# Substitutions in a nanobody against a RelE/StbE family toxin

Target, a bacterial mRNA interferase toxin from a type II toxin-antitoxin system: MIIHVHRRFKKRYVKLSPFLREKIDRVIMLFEQTPFAPSLCNHALVGALKDKRAISVTSDIRIIYEMEGEHAVVLFLDVGRHGQVYK

Starting nanobody: DVQLVESGGGLVQPGGSLRLSCAASGRTASRNPMGWFRQAPGKEREFVVAITRRQLILDAVSLEGRFTISRDNAKNTVYLQINSLRPEDTAVYYCASSAGLRVGSMLLGEGIDYWGQGTLVTVSS

The two are predicted to dock like this:
């Protein structure tokens, strides 16, 4: 798996608390092994975000991404609170 | 406990290519994520790319896929192929390794346990 990290993802990631960054790191490790693990709540998005997917870090924090080739290549587009990343 | 030795830097023309190498030594080096950072003159060190033992790759999308990392676990060596070189790629390139499986530390450059001495890449303008 290759994960490309968008500037927006990095910019928001660095502003999160150390606690949330550590949770995100654990989610990324799980995602690499098992992209559809139940705890990730991985689902396709609709509307303006069609062709994108979300995974859950906490009840409120999401990672927005795109994929190619059954997760062979992944682009992490954004991370943050539900209301921030679904706009 | 871990030593990182970079090589392969040099002077190149725009549009050219280079292959950097980083050899790791030490008992725990084979388990660590490894990656590359770079520091251009007058700028802060920035993340380029990282690879885990399991071949998970993280890179910065702003590099437009011009940077390809590979890892030889048997030799504890990572390679960085840099294609389509531009003058703005001129920097000292540092190999980095972090204990454990925290790929996010490589992304931020925070909590990096081991750094190489750096190898200079100069792209003529």

The site combined the target's N-terminal strand, around I3 and V5, with helical surface running from F9 to Q33. The nanobody's CDR2 and framework residue V61 paired with the strand through backbone hydrogen bonds, while CDR3 leucines lay against the helices. Salt bridges joined binder R54 to target E32 and binder E110 to target R21.

Residues are numbered sequentially along each chain, without an antibody numbering scheme. All structures here were modeled, and every binding outcome is a prediction drawn from them, not a measurement.

## R54F

The first variant, R54F in CDR2, came out well within the losing side of the prediction against the starting design. Phenylalanine could not supply the positive charge that arginine had offered target E32. The complex could not be modeled reliably, so the new ring's contacts remained unknown.

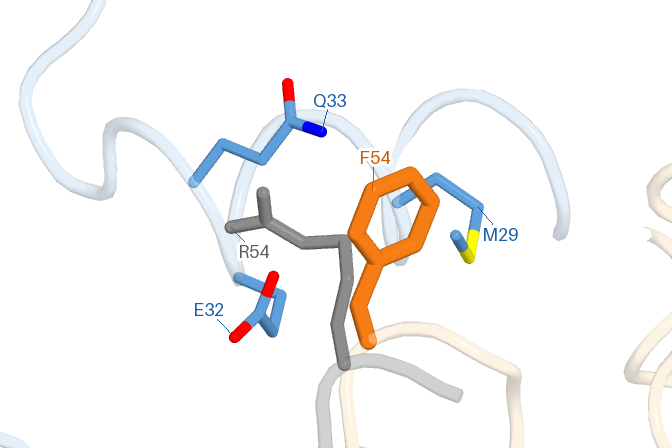
R54F near target M29, E32 and Q33, with the old side chain gray, the new one orange and target residues blue. Dashes in these pictures mark polar contacts in a single prediction; the description keeps to bonds found in a majority of the models.

## L58V/G104L

With L58V in CDR2 and G104L in CDR3, computed binding went up. Glycine had only grazed target Y13 and D25, whereas leucine nestled against F9, Y13 and I28 and hydrogen-bonded to D25 through its backbone. Binder S105 also bonded to D25, and binder R102 formed a salt bridge with target E22. The shorter V58 drew back from target I3 and V5.

Filling a hydrophobic patch was a plausible source of the gain, though the substitutions were not tested separately. This pair became the running best.

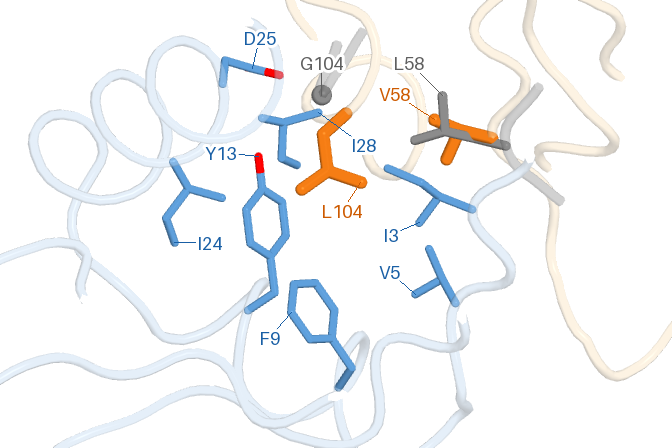
L58V and G104L with target I3, V5, F9, Y13, I24, D25 and I28.

## S105P

S105P left computed binding about level with the running best. Proline has neither a hydroxyl nor a backbone NH, and it rested against target D25 without serine's hydrogen bonds. Binder L104 also lost its bond to D25. The contacts did not explain why these losses cost so little, and serine stayed.

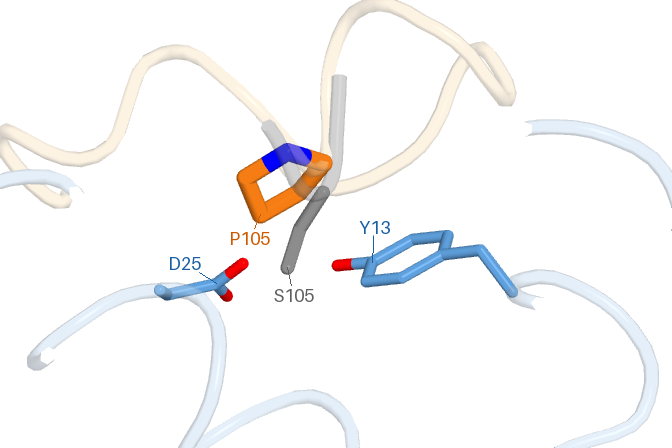
S105P beside target Y13 and D25.

## R54K/L104F

R54K/L104F was less likely to bind, by the model. Lysine kept the charge but lost the salt bridge to target E32 and only brushed Q33. F104 retained leucine's contacts and reached target I3, V5 and F76 as well. Broader contact thus did not ensure a better design, although either substitution could have been responsible.

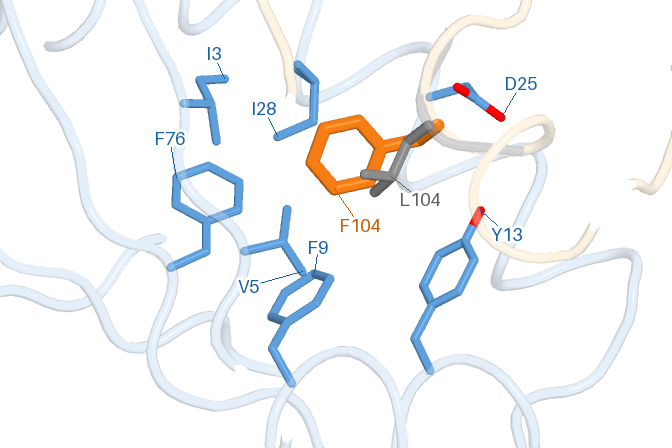
L104F among target I3, V5, F9, Y13, D25, I28 and F76.

## L108F

L108F in CDR3 made no clear difference to the prediction and was not kept. The ring touched target Y13 and V14, as leucine had, but exchanged R21 for K10. Binder V61 lost its backbone bond to target V5. This spot appeared to accept a larger hydrophobic group without rewarding it.

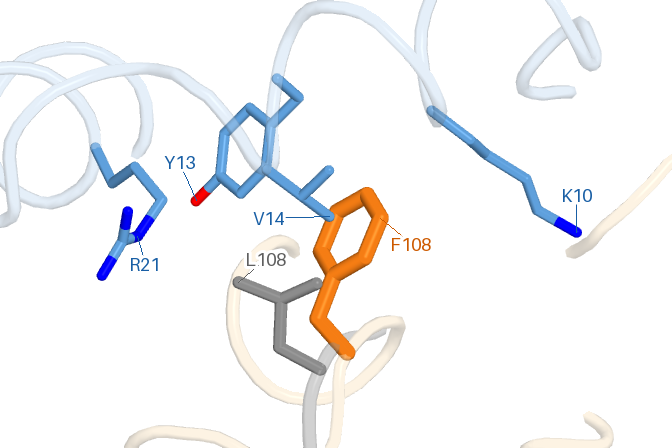
L108F with target K10, Y13, V14 and R21.

## R54F in the L58V/G104L background

Computed binding went down when R54F was made in the running best. Phenylalanine settled against target M29, giving up arginine's salt bridge with E32 and its contact with Q33. Binder V61 also lost its backbone bond to target V5. Together with the lysine variant, this suggested that arginine's long reach and charged tip suited E32.

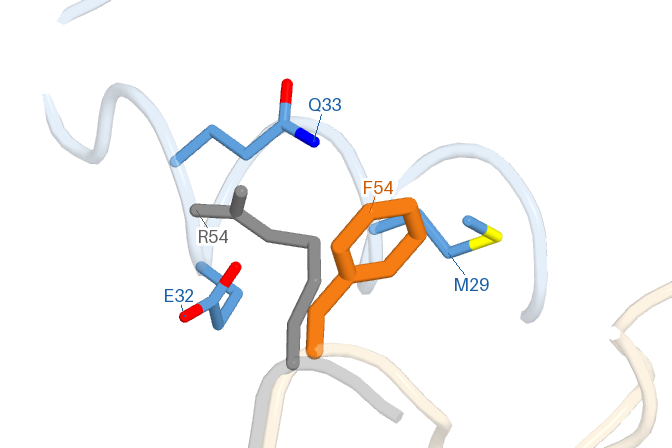
R54F near target M29, E32 and Q33.

## L56W

L56W in CDR2 fell behind in the prediction. Leucine had fitted among target M1, I3 and E32; tryptophan instead met I3, V5 and I28, and the nanobody shifted. Binder D59 gained a salt bridge to target K10, but binder I57 lost its backbone bond to M1 and its contact with I2. The bulky ring probably disturbed pairing at the start of the strand.

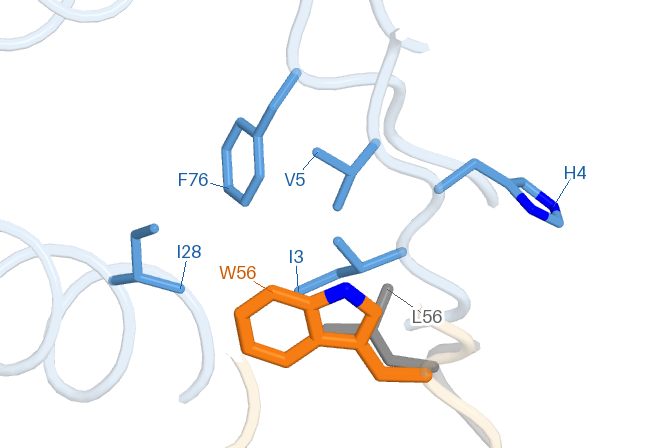
L56W with target I3, H4, V5, I28 and F76, the old binder laid onto the new pose.

## L56I

With L56I, computed binding dropped sharply. Isoleucine still touched target I3 and E32 but no longer M1. Backbone bonds disappeared from binder I57 to target M1 and from binder D59 and V61 to target V5, while binder R102 approached the like-charged target R26. Isoleucine matches leucine in size but branches nearer the backbone, so shape seemed to matter here.

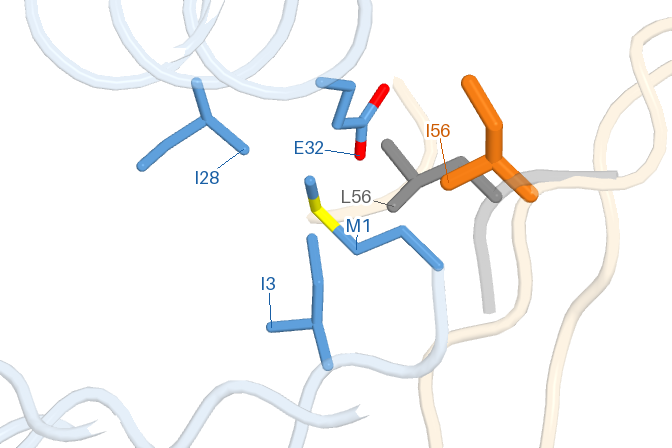
L56I with target M1, I3, I28 and E32.

## V58A/L108S

The model rated V58A/L108S less likely to bind. Alanine kept only a faint contact with target I3, and serine touched V14 but not Y13 or R21. Binder L104 and S105 each lost a hydrogen bond to target D25. Both substitutions removed hydrophobic surface, a likely cost that could not be assigned to either alone.

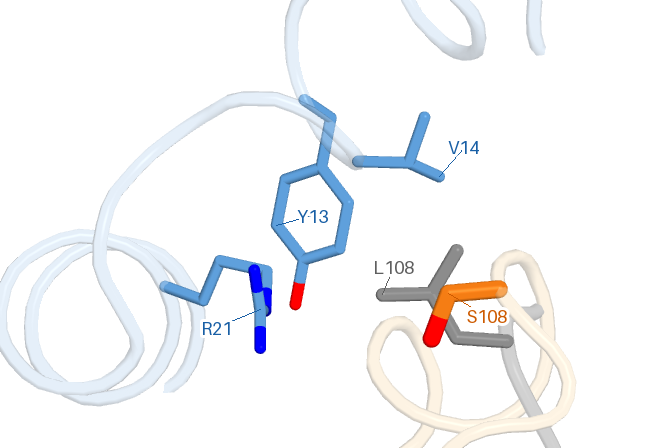
L108S with target Y13, V14 and R21.

## I57G

The prediction hardly moved for I57G in CDR2. Glycine gave up the contact with target I2 but preserved the backbone bonds to M1 and I3. This position apparently contributed mainly through its backbone, as often happens in strand pairing. The running best kept isoleucine.

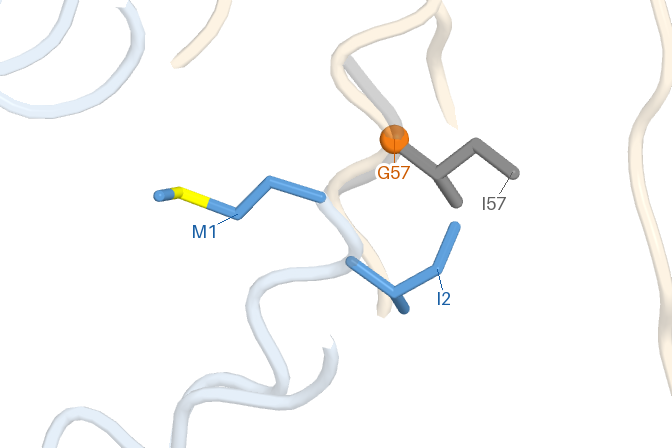
I57G beside target M1 and I2.

## S98G

S98G, near the start of CDR3, came out ahead in the prediction. Neither serine nor glycine made lasting contact with the target, so the contacts offered no explanation. Glycine's backbone freedom may have helped the loop settle. The substitution joined L58V/G104L in the running best.

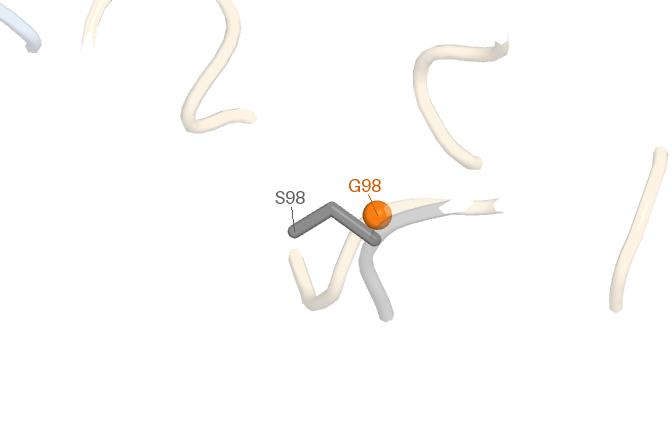
S98G, with no target residue close enough to be drawn.

## V58L/L101G

Computed binding declined with V58L/L101G. Restoring leucine at 58 renewed firm contact with target I3 and V5, while glycine in CDR3 left only glancing contact with M29 and D25. Losing leucine's cover over M29 may have hurt, but its effect could not be separated from the reversion at 58.

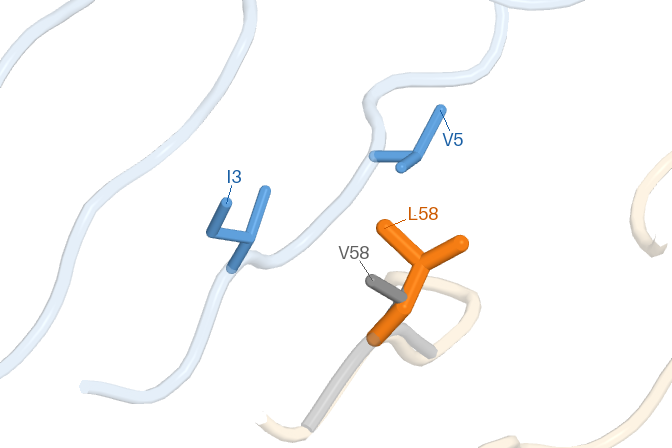
V58L beside target I3 and V5.

## L108V

L108V was more likely to bind, by the model, and was carried forward. Valine kept leucine's partners, target Y13, V14 and R21. Nearby, binder S105 gained a backbone bond to Y13, binder L107 gained contact with the same tyrosine, and binder R102 moved its salt bridge from target E22 to D25. A compact but still hydrophobic side chain perhaps let the loop sit more snugly.

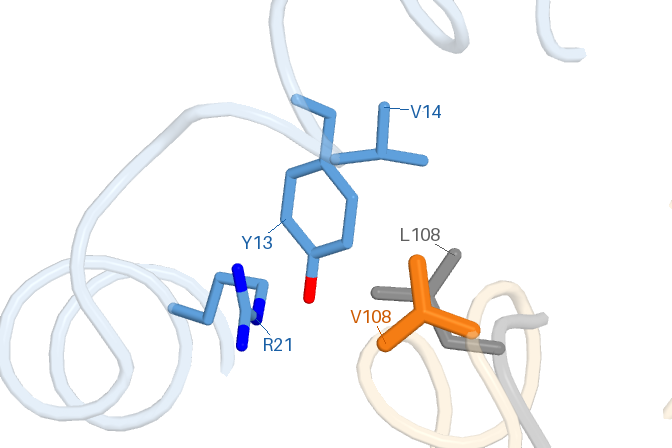
L108V with target Y13, V14 and R21.

## L56N/D59N

The CDR2 pair L56N/D59N finished far behind in the prediction. N56 hydrogen-bonded to target E32 and the backbone of M1 but lost contact with I3. N59 lost aspartate's hydrogen bond to target H4 and its backbone bond to V5. The salt bridge from binder R54 and the backbone bond from binder V61 also vanished. The new polar contacts apparently could not offset this loosening.

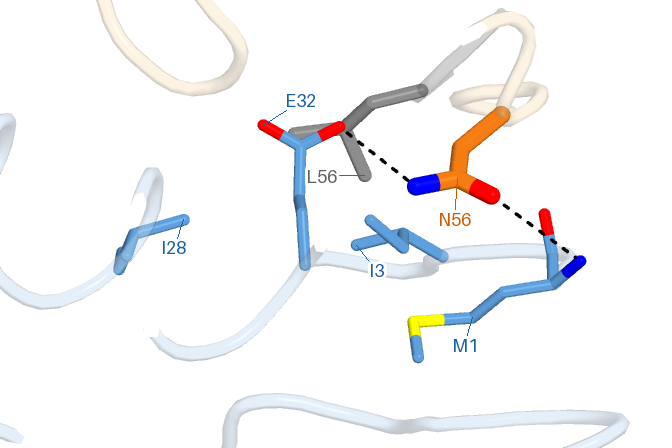
L56N with target M1, I3, I28 and E32.

## L104Q/S105D

L104Q/S105D sent computed binding down steeply. No dependable structure emerged, so any explanation rested on the old contacts. Glutamine put a polar group where leucine had met target F9, Y13 and I28. Aspartate put a negative charge where serine had bonded to the acidic target D25. Either mismatch could have contributed.

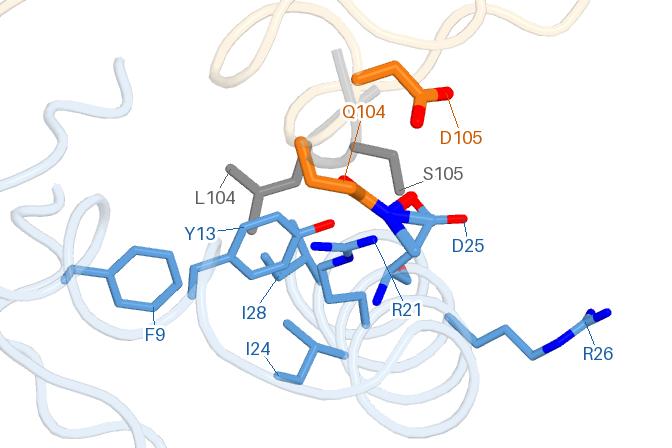
L104Q and S105D with target F9, Y13, R21, I24, D25, R26 and I28.

## V58F

V58F was much less likely to bind, by the model. Valine had sat lightly against target I3 and V5, whereas phenylalanine pressed against I3 and I28. Binder V61 lost contact with target V5 and H6, and binder V103 lost a backbone bond to target D25. The ring probably crowded the space between strand and helix, unsettling both loops.

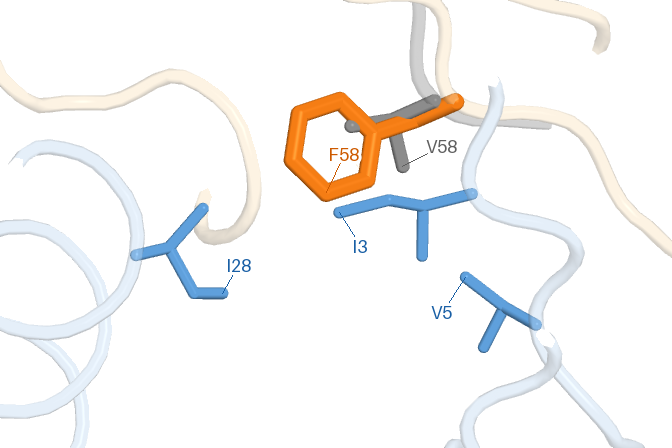
V58F with target I3, V5 and I28.

## I57L/R102M

For I57L/R102M, computed binding fell a long way. L57 reproduced isoleucine's contacts. M102 lay against target E22 and D25 but could not form arginine's salt bridge, and binder L107 lost contact with target Y13. Removing a positive charge beside acidic residues was the likelier cause, though neither substitution was tested alone.

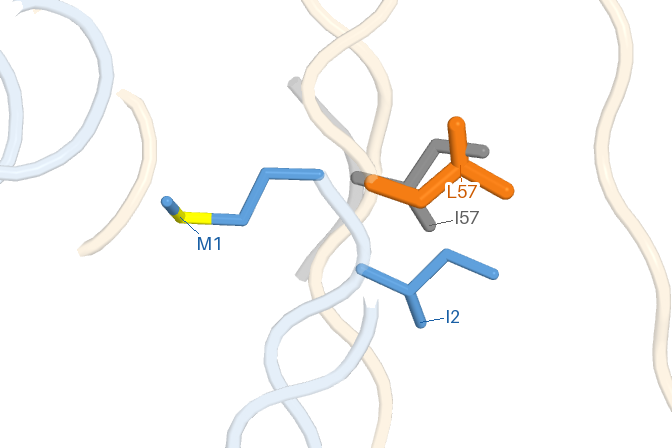
I57L beside target M1 and I2.

## The final design

The best design overall carried L58V/S98G/G104L/L108V. It came out far ahead of the start in the prediction, with a confidently modeled interface.

Final nanobody: DVQLVESGGGLVQPGGSLRLSCAASGRTASRNPMGWFRQAPGKEREFVVAITRRQLIVDAVSLEGRFTISRDNAKNTVYLQINSLRPEDTAVYYCASGAGLRVLSMLVGEGIDYWGQGTLVTVSS

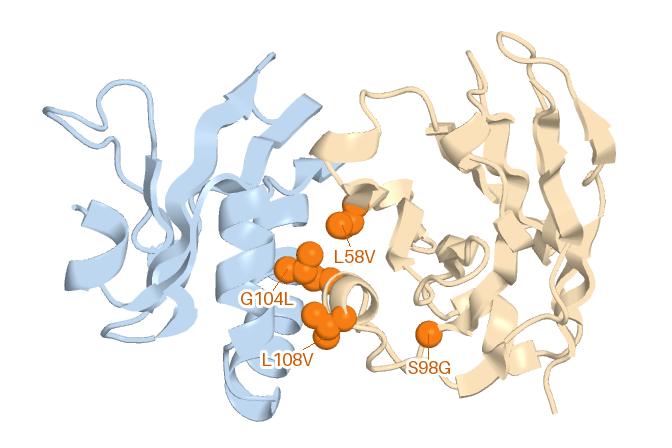
The whole final complex, with the target pale blue, the binder pale orange and side chains that differ from the start as orange spheres.

## What the predictions favored for this target

Along the target's N-terminal strand, the predictions favored backbone pairing through binder positions 57, 59 and 61. The side chain at 57 was dispensable, but leucine at 56 did better than either tryptophan or isoleucine. Valine at 58 served well, and an aromatic ring there was costly.

On the helices, they favored hydrophobic CDR3 side chains: leucine at 104 against target F9, Y13 and I28, and compact valine at 108 against Y13, V14 and R21. Glycine at 98 helped without touching the target. The best design also kept L101 over target M29 and complementary charges, with binder R54, R102 and E110 facing target E32, D25 and R21; E110 was never varied.

The predictions argued against replacing those arginines and against extra bulk at 56 or 58. On the evidence of paired substitutions, they also disfavored polar residues at 56, 104 and 108, and a negative charge beside target D25.